Mutating a nanobody against a UBC core domain protein

The target is a UBC core domain-containing protein from Cyperoideae: MSAYARRRLKQDFLELEKNPSSRIFGVLRNNDLMIWDVIICGPKDTPWEEGIFQLSLEFSEDYPHAPPIAKFISRMFHPNVFEDGTVCLDILLYNNCWTPAWSSYSLLIAIQSILCDPFIHSAANFEAAKLFDTDRRAYNRRVFEIVELSWNSEDLPFN

The starting binder is a nanobody (VHH): EVQLVESGGGLVQPGGSLRLSCAASGFSIIGFDIIGWVRRAPGKGEELVARIFVGGSITSYADSVKGRFTISADISKNTAYLQMNSLRVEDTAVYYCAKETLGLSGGGKPIEYWGQGTLVTVSS

Structure prediction before any mutation:
Amino acid sequence: MSAYARRRLKQDFLELEKNPSSRIFGVLRNNDLMIWDVIICGPKDTPWEEGIFQLSLEFSEDYPHAPPIAKFISRMFHPNVFEDGTVCLDILLYNNCWTPAWSSYSLLIAIQSILCDPFIHSAANFEAAKLFDTDRRAYNRRVFEIVELSWNSEDLPFN
Amino acid sequence: EVQLVESGGGLVQPGGSLRLSCAASGFSIIGFDIIGWVRRAPGKGEELVARIFVGGSITSYADSVKGRFTISADISKNTAYLQMNSLRVEDTAVYYCAKETLGLSGGGKPIEYWGQGTLVTVSS
């Protein structure tokens, strides 16, 4: 891990820790600055609000000049999230959209914000984008199922 | 190491109230854990009653208890509570406090720890 990437990741993680009111929480996976495990709580007053969504950030040695890979671990149904959980945003996909001025905290805020404000014209999940555009009530029913799944574990107590 | 100790169970009349406590030690409840209450009634399976993610101030309830039960936490005492109001005979069960670690990598199961249980009996 480069000293430059390491210094910047420490700064960004501290920024996340200093802002608990964001309702975004993180820990370093295996004490590794290059992999963050993150909880994003759904935005209030939206169908997502009761969700506790798990996401990973994987950084490269080129950080902050290259963005991380952002991937939801929680099952998602969202126009800007691939079926494997990978977050599909222009700042993450196109090198000319990402700049070192982004912090990983501000990226996480952006990801939280798109939960209720998707970009449907460049969708990663076409079924989700179609429902969002053409049948919002059906879309919201699927979101409520995803919110409930964010709480579920396969290994519930006594199971 | 990690312990969950339930208290507050007892005998109560229908329509009454009880507050269950779950004192946690060995970890902080404002961490990356879900604290929950599960009940087991005689001749019935387990029912997840209520869950809280303390850090996000988010709760979830079973339909059978919505509007009657409230889960909460006191961070300074590292304790979760289940306020049970308008109790019914069908709420009679042993109530267990449980801890789930949100599915972070590391190979462990999300649900790792249980308390000993506290008996709630609702009867006239």

The site spans target strands bearing F25, D37, I39, C41 and I52, a helix bearing E148 and W151, and nearby loops. The starting binder meets it with its CDR loops and also touches the target's C-terminal tail. Numbering is sequential along each chain and follows no antibody scheme.

All structures here are predictions, and every binding outcome is scored from them rather than measured. Each step mutates the parent, meaning the best design so far.

1. Q: Binder I58 in CDR2 rests against target C41, E50 and W151. What does I58Y do? A: Predicted affinity is far lower, and the complex cannot be modelled reliably. The tyrosine ring is probably too bulky for this spot.

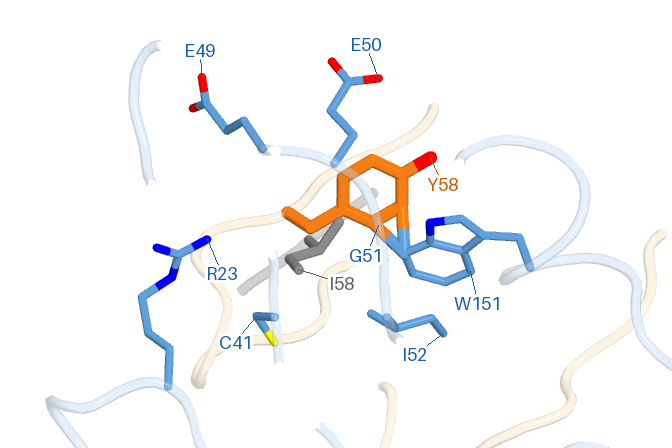
I58Y near target C41, E50 and W151, with the old side chain gray, the new one orange and target residues blue. These views use one predicted model apiece and draw its polar contacts as dashes; the text goes by what most predictions agree on, which may be fewer bonds.

2. Q: In CDR2, R51 forms a salt bridge with target E148 and both touches target W151 and hydrogen-bonds to its backbone. Binder F53 covers target F25, I39, C41, I52 and W151. How does R51L+F53M fare? A: Computed binding goes down sharply, and the binder has no dependable placement. Losing either the charge or the ring could be responsible.

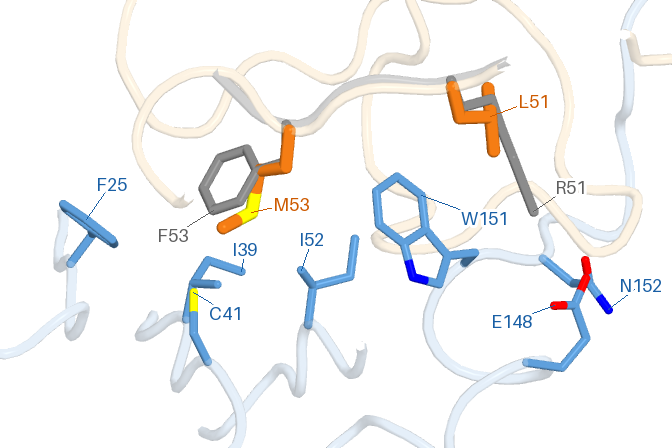
R51L+F53M overlaid on the parent's pose, near target F25, I39, E148 and W151.

3. Q: Binder I58 touches target C41, E50 and W151, while K109 in CDR3 pairs with the charge of target D155. What follows from I58F+K109Q? A: The variant is far inferior by the score, and its docking is uncertain. A ring at 58 may again crowd the site, though removing the lysine's charge could contribute.

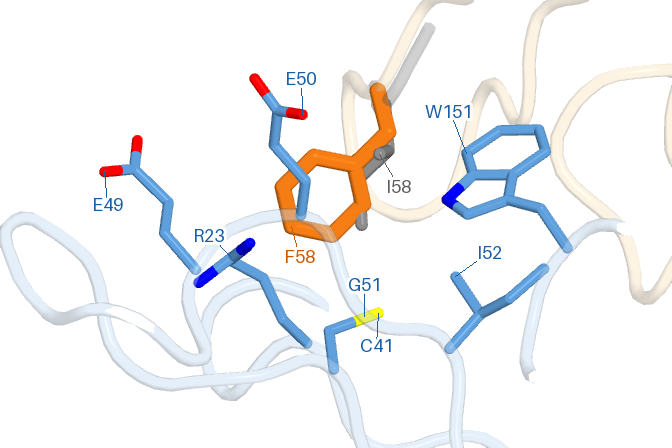
I58F near target C41, E50 and W151.

4. Q: The binder's own I52, in CDR2, only grazes target W151. What happens with I52W? A: This is expected to be a much weaker binder. No trustworthy complex emerges, and so slight an original contact cannot explain why. Tryptophan may disturb the loop's own packing.

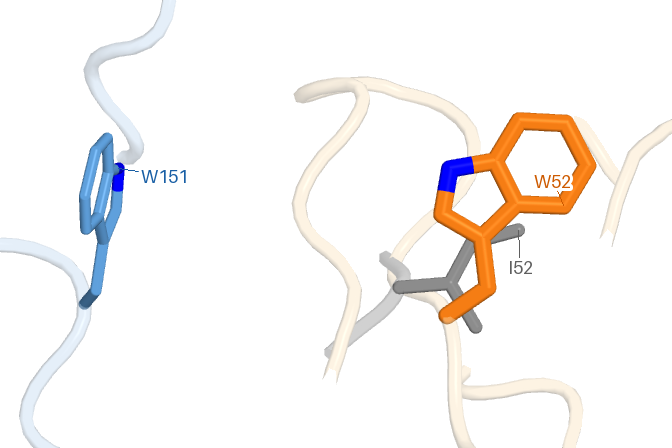
Binder mutation I52W beside target W151.

5. Q: Binder I58 lies against target C41, E50 and W151, and S105 in CDR3 against target R29. What about I58V+S105G? A: Predicted affinity is far higher, and this becomes the parent. V58 keeps those neighbors and adds target I52, while the G105 backbone hydrogen-bonds to target D37. Among other changes, the binder's G56 backbone bonds to target R23 and its G103 releases target Q54. A smaller hydrophobe and a more pliable loop may both fit better, but their contributions cannot be separated.

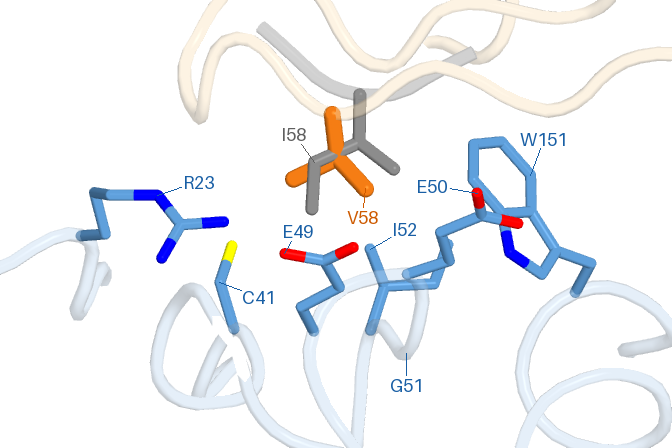
I58V near target C41, E50, I52 and W151.

6. Q: L102 in CDR3 leans on target I39. What is the effect of L102S? A: Computed binding goes down. Serine scarcely reaches that isoleucine, the binder shifts, and its R51 loses the salt bridge to target E148. Leucine's nonpolar bulk probably helps hold the binder in register.

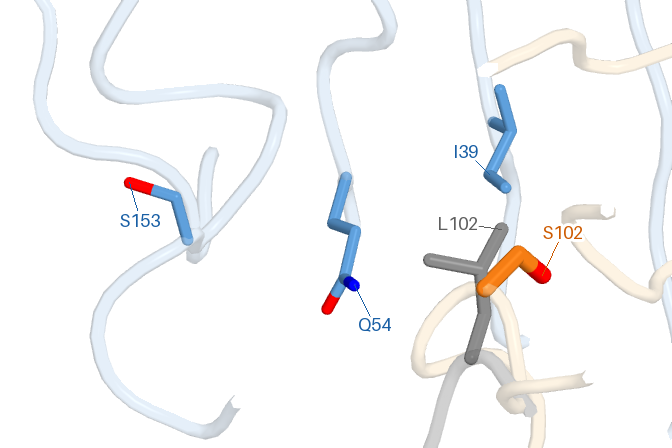
L102S near target I39, Q54 and S153.

7. Q: Binder R51 pairs with target E148 and touches target W151 and F158, while the backbone of G56 in CDR2 bonds to target R23. How does R51F+G56I compare? A: It is far inferior by the score, with no reliable binding geometry. Phenylalanine cannot form a salt bridge, and isoleucine restricts backbone shapes open to glycine, so either could be at fault.

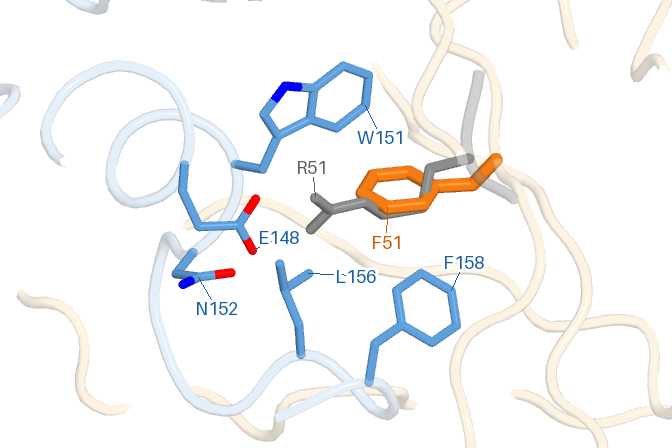
R51F overlaid on the parent's pose, near target E148, W151 and F158.

8. Q: Suppose that arginine, with its contacts to target E148, W151 and F158, changes alone. What does R51W give? A: Predicted affinity is much lower. Tryptophan meets target I52, W151 and P157, but the salt bridge is gone, binder I34 leaves target I52, and binder V58 leaves target W151. Aromatic bulk seems a poor substitute for the charge pair.

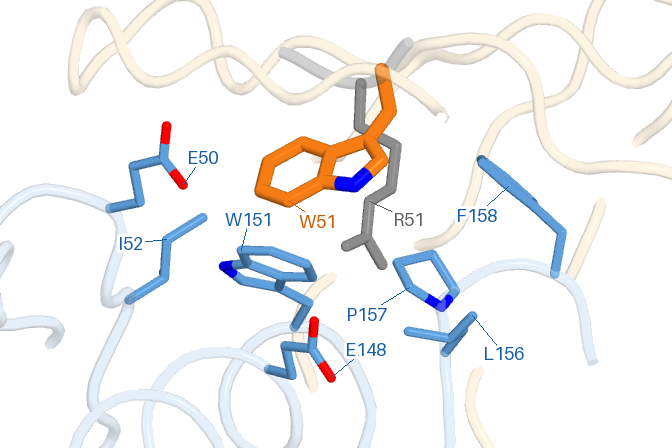
R51W near target I52, E148, W151 and P157.

9. Q: G55 in CDR2 just brushes target F25. Where does G55N lead? A: Computed binding goes up, and the mutation joins the parent. Asparagine rests against target F25, probably covering ring surface that glycine leaves exposed, although binder A98 loses touch with target P157.

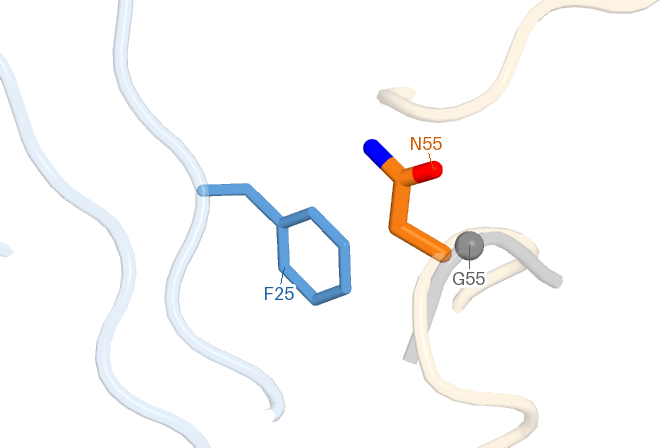
G55N beside target F25.

10. Q: Binder I52 still makes only glancing contact with target W151. How does I52M do? A: A much weaker binder is expected, and its position on the target is unresolved. The contacts offer no explanation. Taken with step 4, the result suggests that isoleucine's branched shape supports CDR2 between binder R51 and F53.

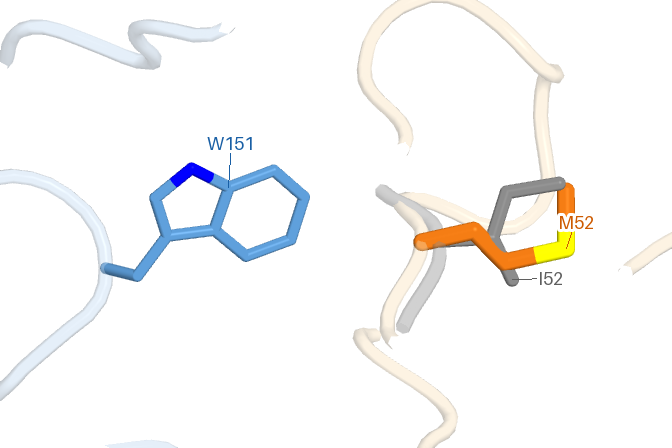
Binder mutation I52M overlaid on the parent's pose, beside target W151.

11. Q: Binder F53 spans target F25, I39, C41, I52 and W151, and E100 in CDR3 touches target L156. What comes of F53M+E100M? A: Computed binding goes down steeply. M100 still touches target L156, but M53 retains only target I39 and I52. Losing the broad ring is a plausible cause, though neither mutation is tested alone.

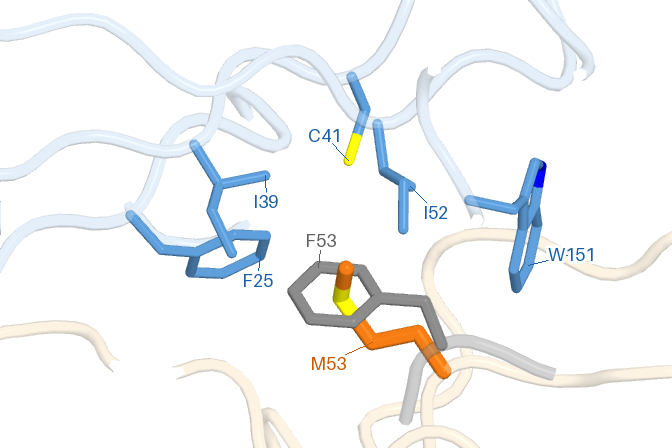
F53M near target F25, I39, C41, I52 and W151.

12. Q: Binder R51 engages target E148 and W151, and binder F53 covers that same hydrophobic patch. What if both become tyrosine, in R51Y+F53Y? A: By the score, the variant is far inferior. No credible arrangement of the complex is found. The missing positive charge may be enough to explain this, so the effect of a hydroxyl at 53 stays unknown.

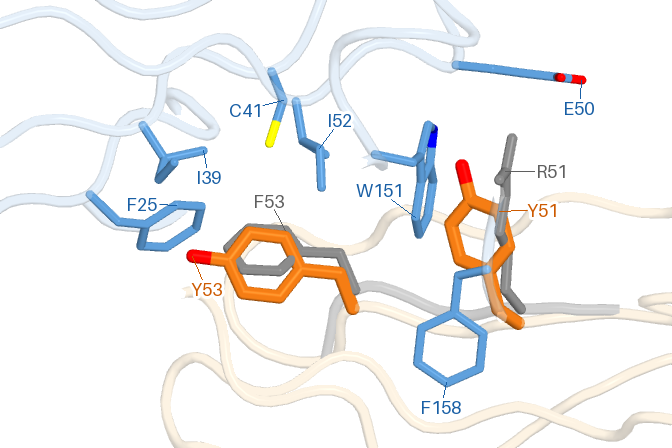
R51Y+F53Y overlaid on the parent's pose, near target F25, I39, I52 and W151.

13. Q: In CDR3, E100 touches target L156 and E112 touches target P157. What does E100R+E112Y do? A: Predicted affinity is higher, and both mutations are carried forward. R100 hydrogen-bonds to the backbone of target W151, while Y112 makes no lasting target contact. Trading two acids for a basic and a neutral residue may suit the target's tail, which carries E154 and D155, but the gain belongs to the pair.

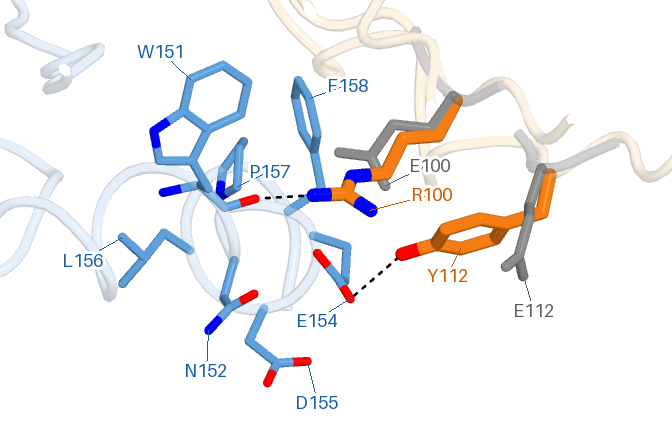
E100R+E112Y near target W151, E154, D155, L156 and P157.

14. Q: I34 in CDR1 sits against target I52 and W151, whereas P110 in CDR3 has no regular target partner. How does I34P+P110I turn out? A: It is expected to be a far weaker binder. P34 keeps target W151 but loses target I52, and I110 only skims target S153. Proline at 34 may cost both packing and backbone hydrogen bonding, and removing it at 110 may loosen CDR3.

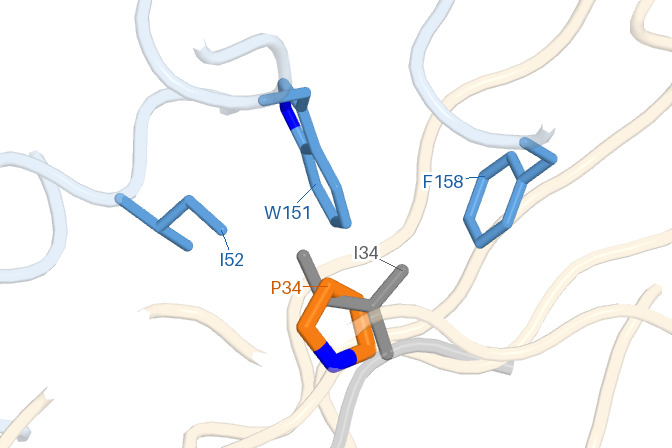
I34P near target I52, W151 and F158.

15. Q: Binder R100 bonds to the backbone of target W151. What results from R100G? A: Predicted affinity is lower. Glycine holds no target contact, the binder moves, and its L104 and G105 lose their links to target D37 and N30, respectively. The arginine probably helps position CDR3.

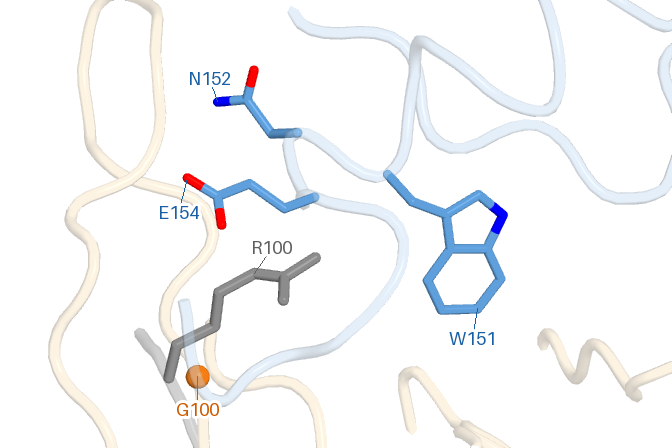
R100G near target W151, N152 and E154.

16. Q: Binder V58 nestles among target C41, E50, I52 and W151, while G108 in CDR3 makes no consistent target contact. What about V58N+G108Y? A: Computed binding goes far down. The binder shifts, N58 merely grazes target R23 and E49, and binder G105 loses its bond to target N30. Y108 does reach target D37, Q54 and I73. A polar residue at 58 may forfeit hydrophobic packing, or the new ring may displace CDR3.

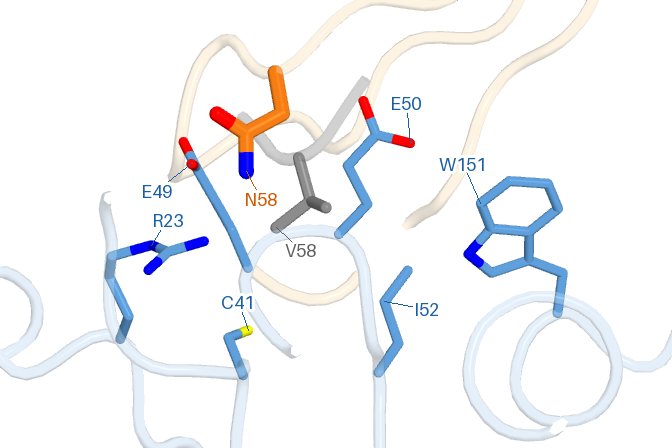
V58N near target R23, C41, E49 and W151.

17. Q: The backbone of binder G105 hydrogen-bonds to target D37 and to the backbone of target N30. How does G105R fare? A: It is inferior by the score. Those bonds disappear, arginine only brushes target R29, D37 and Q54, and binder L104 leaves target Q54. Having no side chain likely lets the loop lie close.

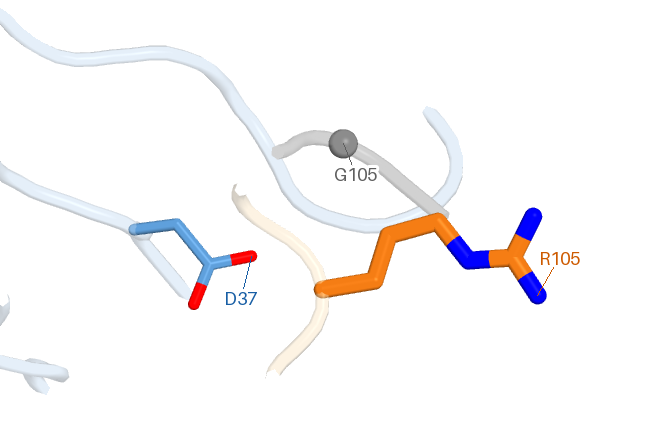
G105R beside target D37, with the parent overlaid on the variant's pose.

18. Q: Given the bond from binder R100 to the backbone of target W151, what does R100Y do? A: Predicted affinity is lower. Tyrosine keeps that bond and adds contact with target L156, but binder G105 loses its bond to target N30. The shared hydrogen bond therefore seems insufficient, and arginine's charge or flexibility may also matter.

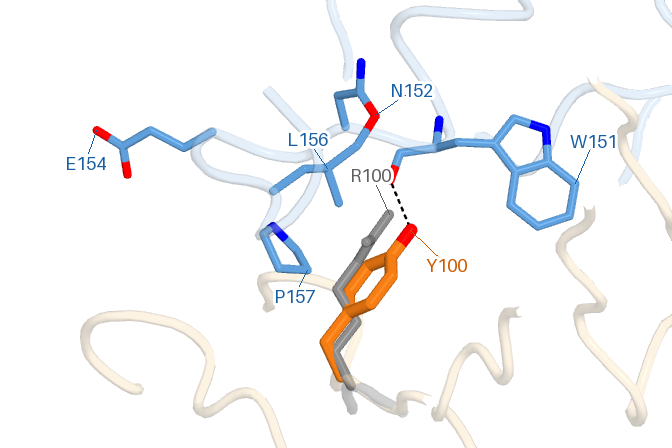
R100Y near target W151, E154 and L156.

The best design overall comes from step 13. It carries G55N+I58V+E100R+S105G+E112Y, has a confidently modelled interface, and is far superior to the start by the score.

Its sequence is: EVQLVESGGGLVQPGGSLRLSCAASGFSIIGFDIIGWVRRAPGKGEELVARIFVNGSVTSYADSVKGRFTISADISKNTAYLQMNSLRVEDTAVYYCAKRTLGLGGGGKPIYYWGQGTLVTVSS

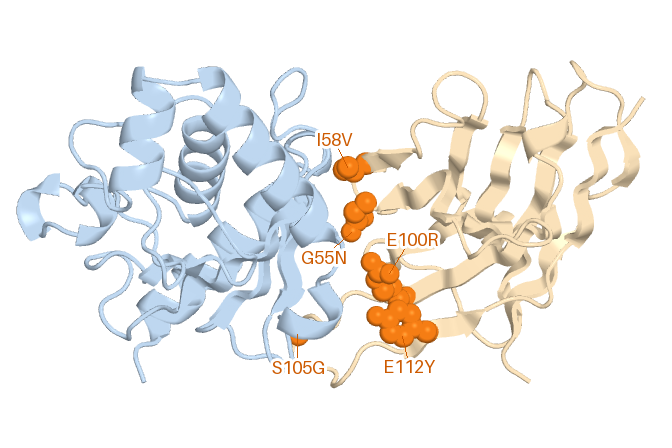
The whole final complex, with the target pale blue, the binder pale orange and side chains that differ from the start as orange spheres.

What does this target want from a binder? The predictions favor close, largely hydrophobic cover of target F25, I39, C41, I52 and W151. The binder supplies it through the rings of F32 and F53, the aliphatic side chains of I34, L102 and L104, and a compact V58, with N55 adding contact to target F25.

Around this patch they favor arginine at binder 51 to pair with target E148, arginine at binder 100 to reach the backbone of target W151, and glycine at binder 105 for backbone bonds to target N30 and D37. They also favor keeping binder I52, despite its slight contact.

Within the binder, the predictions argue against replacing R51, placing a ring at 58, shrinking L102 to serine or putting a long side chain at 105. Replacing F53, proline at 34 and asparagine at 58 also look unfavorable, though each is seen only alongside another mutation.